# Mutating a minibinder against a Tat pathway signal sequence domain protein

The target is a Tat pathway signal sequence domain protein from Alphaproteobacteria, possibly a single domain of it.

Target sequence: MPAVVLGQSTQSTQSTQSTQDTSSRLSLELNAVQDVSGSCRLTFLARNGTGVAIDQAVFETVIFDTSGGVVSLSLFDFRDLPADRPRVRQFELPAMACDSVGQALINGASSCIVDGTESGICDESLLLSSRISVDLLG

Starting binder, 81 residues: EIYMKASKLGPNYEYEVFVEVLEEELDEDDEPYYRVVDSYKFIVEASSLKEARKFIADFLRKKGIKFNIASVNLDLSKIRR

Backbone model:
Amino acid sequence: MPAVVLGQSTQSTQSTQSTQDTSSRLSLELNAVQDVSGSCRLTFLARNGTGVAIDQAVFETVIFDTSGGVVSLSLFDFRDLPADRPRVRQFELPAMACDSVGQALINGASSCIVDGTESGICDESLLLSSRISVDLLG
Amino acid sequence: EIYMKASKLGPNYEYEVFVEVLEEELDEDDEPYYRVVDSYKFIVEASSLKEARKFIADFLRKKGIKFNIASVNLDLSKIRR
Repeated sequence: MPAVVLGQSTQSTQSTQSTQDTSSRLSLELNAVQDVSGSCRLTFLARNGTGVAIDQAVFETVIFDTSGGVVSLSLFDFRDLPADRPRVRQFELPAMACDSVGQALINGASSCIVDGTESGICDESLLLSSRISVDLLG
Repeated sequence: EIYMKASKLGPNYEYEVFVEVLEEELDEDDEPYYRVVDSYKFIVEASSLKEARKFIADFLRKKGIKFNIASVNLDLSKIRR
């Protein structure tokens, strides 16, 4: 007696995006900025969700001021990033007040070592976010 | 603050290279870990971020120093003509 067929199209409104552990991404979050002795300290939270341990990740980063001008070109060494373990990494922008930092751009991985060899995973899996008013782009 | 010159051939800029000096220590289970025991800033005249980083890394390795190079920075606001 199942004479009634529900001709409903699939419900595509379901979002299961709550902390998708299946993301397989290398997440870098700009977590905070702090003025320290005339420098601006940037704090990043890195979470390597790729499933592959990264022995070293070095990113080239461009800093813009609040007027959109490029004021710094930097290499930030995030060191080792074990799979599925968060790491906090901090870097200081010399001679720069934090309120003059407008945006940060991850220009690409300068080095990404997996199992002793260079890997593209640091660029290919990169997911960027910011918890603060300074955007992290890439 | 230590000034060094990586290349005599231009064009060159002054890069700030931040170094952490490491010392191996043992935890309560006699497992080794590294602790930052000192930090230095080098001003390196070089042609690129990578050259500046490599120059300092090579210099410190020759000294037998355990280290991490946390960052290399070029202040672009000072490069004007």

The site is mostly β-strand. The binder's fourth strand pairs with a target strand through backbone hydrogen bonds to target L73, L75 and D77. Binder helix 1 lies against target E60, L73 to L75, D77 and S110, helix 2 meets target V70 to S72, and strand 2 reaches target P94.

Every structure and binding verdict here is computed, with no experimental measurement behind it. Each variant is built from, and compared with, the best design so far, called the working design. Mutations always refer to the binder.

## L76H

Binder L76, in helix 2, rests against target V70, V71 and S72 and makes a backbone hydrogen bond with V71. Histidine here is predicted to destabilize the complex, so leucine stays. H76 keeps the hydrogen bond and the valine contacts but trades target S72 for L73. A polar ring probably suits this greasy patch less well.

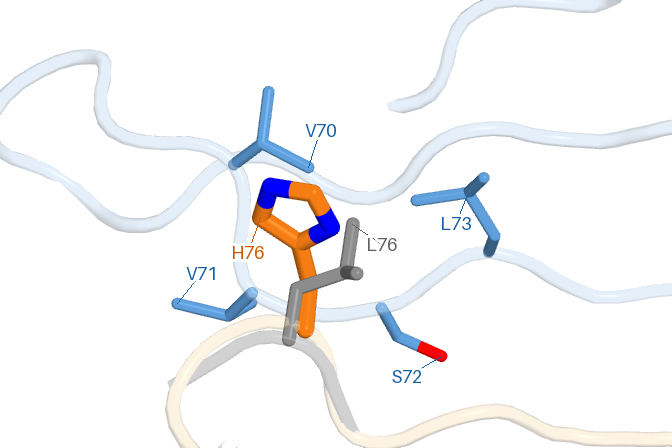
L76H beside target V70, V71, S72 and L73, with the old side chain gray, the new one orange and the target's residues blue. Each close-up shows one of several predicted models, with close polar atoms joined by dashes; a bond that most other predictions lack is treated as absent in the text.

## L49Y and N73E

Binder L49, in helix 1, touches target E60, L73, S74 and L75. Binder N73, in strand 4, hydrogen bonds to target S74 and touches P94. The double mutant underperforms badly in silico and is dropped. It cannot be placed reliably on the target. Tyrosine's bulk, glutamate's charge or both could be responsible.

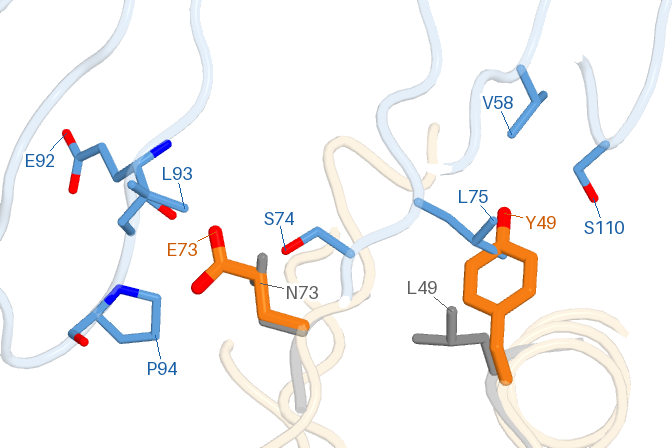
L49Y and N73E laid onto the earlier design's pose, near target V58, S74, L75, E92, L93, P94 and S110.

## R53V

From helix 1, binder R53 lies along target L75 and forms a salt bridge with D77. Valine is predicted to destabilize the complex severely, and arginine is kept. The variant's binding position is uncertain, but a short, uncharged side chain cannot make the salt bridge and may not reach the leucine, which likely explains the loss.

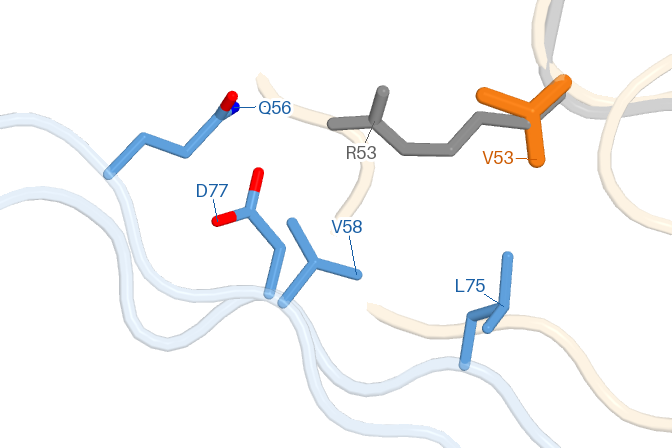
R53V laid onto the earlier design's pose, near target Q56, V58, L75 and D77.

## S71F and L74V

Both positions lie in strand 4, where binder S71 touches target F76 and binder L74 shares a backbone hydrogen bond with target L73. Together these mutations underperform by a wide margin in silico and are discarded. No dependable arrangement of the complex emerges. Phenylalanine may crowd the interface, or the shorter valine may leave a gap, but the effects cannot be separated.

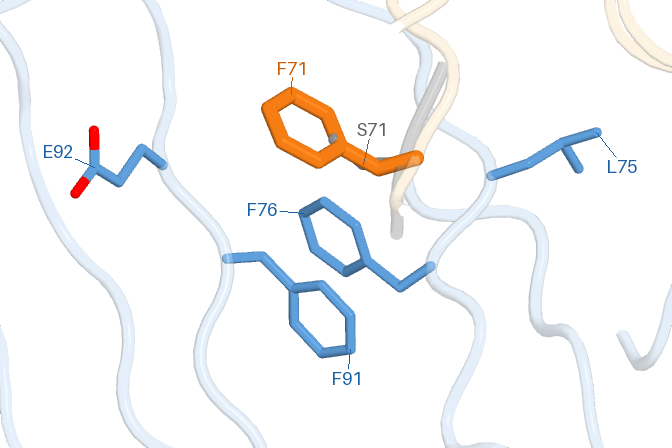
S71F near target L75, F76, F91 and E92.

## L49N

This mutation changes only binder L49, the leucine against target E60 and L73 to L75. A large destabilization is predicted, and the working design stands. The variant has no trustworthy placement. Since asparagine is close to leucine in size, the likely problem is polarity: an amide is a poor partner for the target's leucines.

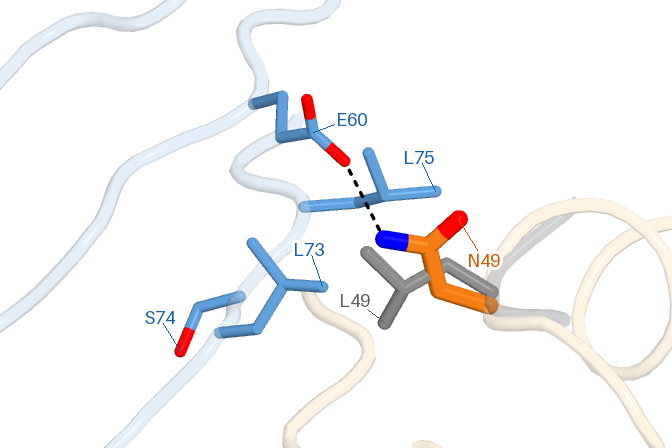
L49N near target E60, L73, S74 and L75.

## K50L

Binder K50, in helix 1, touches target S110. With leucine there, the variant performs about the same in silico and is not adopted. L50 only grazes target L75 and S110, suggesting a peripheral position where the positive charge matters little.

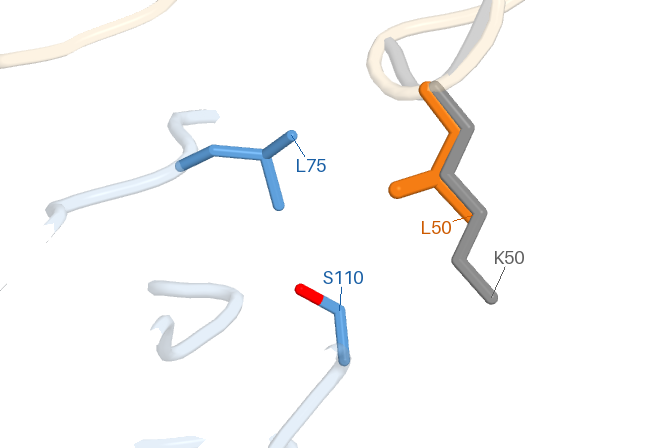
K50L near target L75 and S110.

## N73Q

Glutamine lengthens binder N73, the residue that hydrogen bonds to target S74 and touches P94. Predicted stability is essentially unchanged, so asparagine remains for now. Q73 leans on target S74 and hydrogen bonds to the backbone of target E92, while binder E16 loses contact with P94. One polar arrangement seems to replace another of similar value.

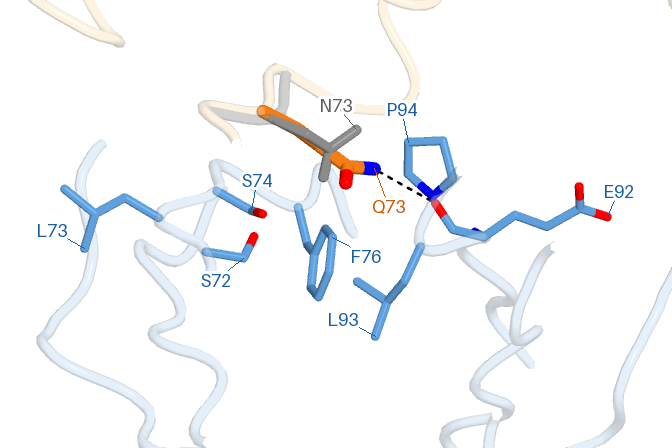
N73Q near target S72, L73, S74, F76 and E92 to P94.

## S71E

Binder S71, which sits against target F76, becomes a longer, charged residue. The variant is level with the working design in silico and is set aside. E71 touches target F76 and F91 and hydrogen bonds to the backbone of target E92, and binder S77 gains contact with target V71. Meanwhile, binder F18 leaves target P94 and binder N68 leaves target R79. Gains and losses may cancel.

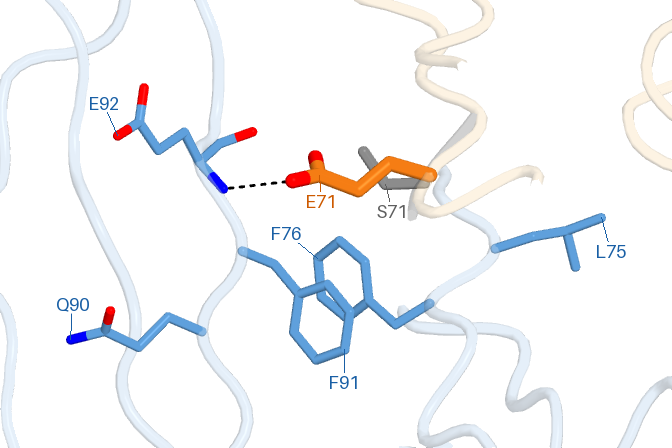
S71E near target L75, F76 and Q90 to E92.

## L49E

Glutamate replaces binder L49 in its seat against target E60, L73, S74 and L75. The change is predicted to destabilize the complex greatly and is rejected. No reliable bound structure is obtained. As with asparagine, a nonpolar contact is presumably lost, and the new negative charge may also repel target E60.

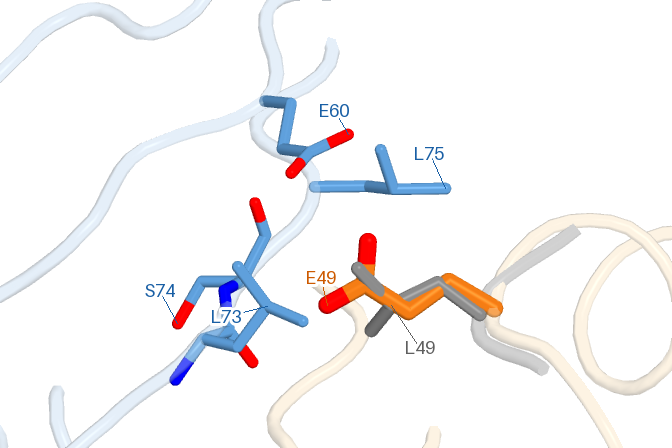
L49E laid onto the earlier design's pose, near target E60, L73, S74 and L75.

## S71N

Here binder S71, the neighbor of target F76, becomes asparagine. In silico the variant underperforms heavily, so serine stays. N71 still touches target F76 and adds a hydrogen bond to the backbone of target E92, while binder E16 and N68 lose target P94 and R79, respectively. Glutamate makes a similar trade without penalty, so the contacts do not explain this large drop.

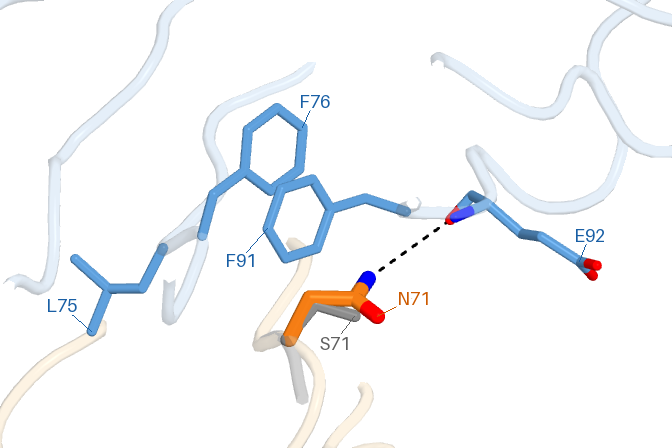
S71N near target L75, F76, F91 and E92.

## L49Y and L74F

Aromatic residues replace binder L49, which covers target E60 and L73 to L75, and binder L74, whose backbone pairs with target L73. Strong destabilization is predicted, and neither is kept. The binding position is again unresolved. Crowding is plausible, but neither mutation is tested alone, so the blame cannot be assigned.

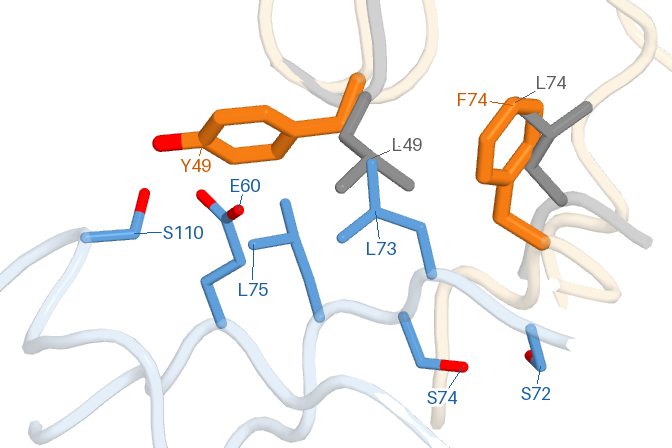
L49Y and L74F laid onto the earlier design's pose, near target E60, S72 to L75 and S110.

## L74I

Binder L74, hydrogen bonded through its backbone to target L73, is exchanged for its isomer. The computed result is roughly a tie, and leucine is retained. I74 preserves the hydrogen bond and also nestles against target L73. Similar size and hydrophobicity probably make the swap tolerable.

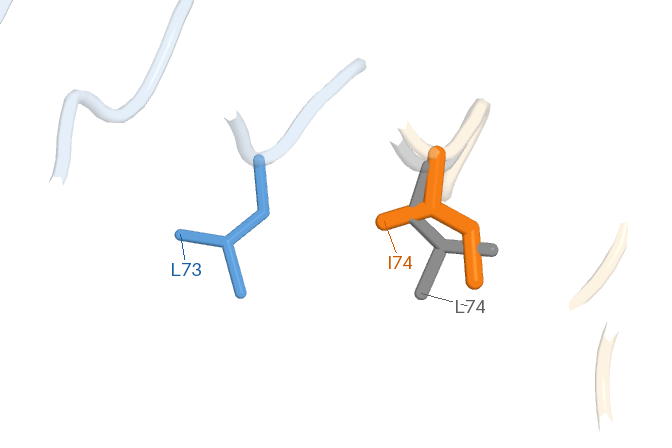
L74I beside target L73.

## N73Y

An aromatic ring replaces the amide of binder N73, which hydrogen bonds to target S74 and touches P94. This variant outperforms the working design in silico and takes its place. Y73 gives up the hydrogen bond and lies against target S72, L93 and P94. Binder L74 gains side-chain contact with target L73, while binder E16 loses P94. The ring likely covers the nonpolar leucine and proline better than either asparagine or glutamine can.

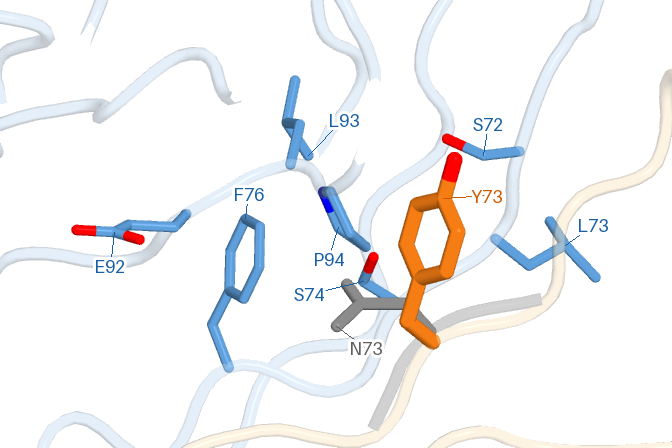
N73Y near target S72, L73, S74, F76 and E92 to P94.

## I69P and L74W

In strand 4, binder I69 just brushes target D77, while binder L74 now both hydrogen bonds to and rests against target L73. The pair is predicted to destabilize the complex sharply, leaving the N73Y design in place. The variant cannot be positioned with confidence. Proline lacks a backbone NH and can distort a strand, and tryptophan is very bulky, so either might disturb the pairing.

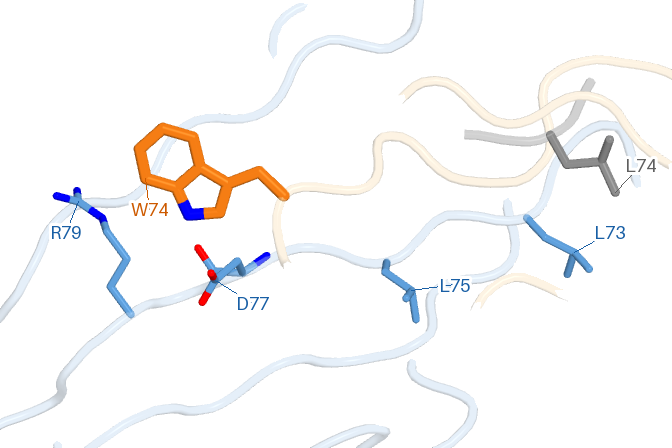
L74W laid onto the earlier design's pose, near target L73, L75, D77 and R79.

## A70V and S77N

Binder A70, in strand 4, makes a backbone hydrogen bond with target D77. Binder S77, in helix 2, has only slight contact with target V71. The combination is predicted to stabilize the complex, and both mutations join N73Y in the working design. Binder V70 keeps the hydrogen bond and reaches target F91, while binder N77 still only skims target V71. Valine favors strands and adds nonpolar contact, a plausible source of the gain, although no variant separates it from S77N.

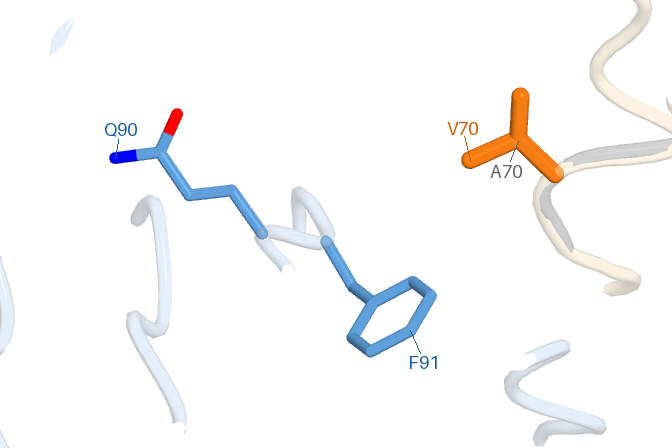
A70V near target Q90 and F91.

## L76K

Binder L76 now touches target V70, V71, S72 and L73 and retains its backbone hydrogen bond with V71. Lysine underperforms in silico and is not carried forward. K76 holds the hydrogen bond and the valine contacts but loses target S72 and L73, and binder R80 loses its hydrogen bond to the backbone of target V70. Like histidine, lysine probably fits this largely nonpolar surface less well than leucine.

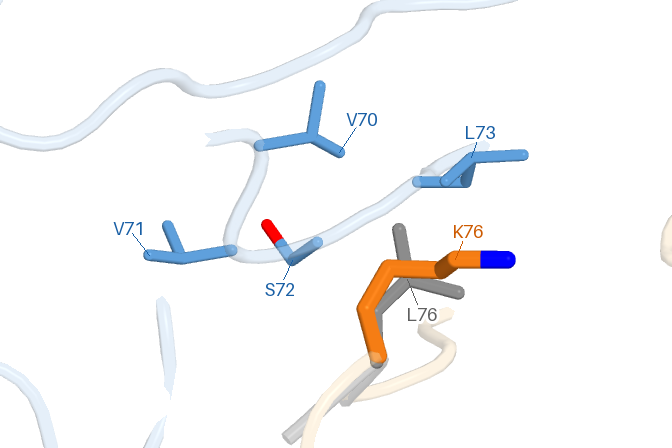
L76K near target V70, V71, S72 and L73.

## The resulting design

The best design overall carries A70V, N73Y and S77N. It far outperforms the starting binder in silico, and its interface is predicted with confidence.

Final sequence: EIYMKASKLGPNYEYEVFVEVLEEELDEDDEPYYRVVDSYKFIVEASSLKEARKFIADFLRKKGIKFNIVSVYLDLNKIRR

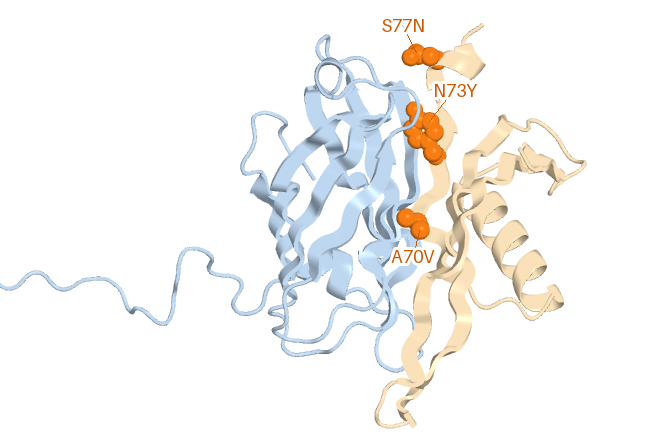
The final complex, with the target pale blue, the binder pale orange and side chains that differ from the start as orange spheres.

## What this target wants from a binder

The predictions favor a strand-to-strand pairing flanked by nonpolar side chains. Binder positions 70, 72, 74 and 76 make backbone hydrogen bonds with target D77, L75, L73 and V71, respectively. Binder V72 also touches target L75, and binder F18 touches target P94, though neither is varied here.

Among binder side chains, the predictions favor leucine at 49 against target L73 and L75, arginine at 53 for the salt bridge with target D77, tyrosine at 73 over target L93 and P94, and leucine at 76 against target V70 to L73. Valine at 70, beside target F91, is favored in combination with asparagine at 77. Binder position 50 accepts lysine or leucine, 71 serine or glutamate, and 74 leucine or isoleucine.

The predictions argue against polar or acidic residues at binder position 49, valine at 53, asparagine at 71, and histidine or lysine at 76. L49Y, I69P, S71F, N73E and valine, phenylalanine or tryptophan at 74 appear only in strongly disfavored pairs, so each deserves caution while its individual effect remains unknown.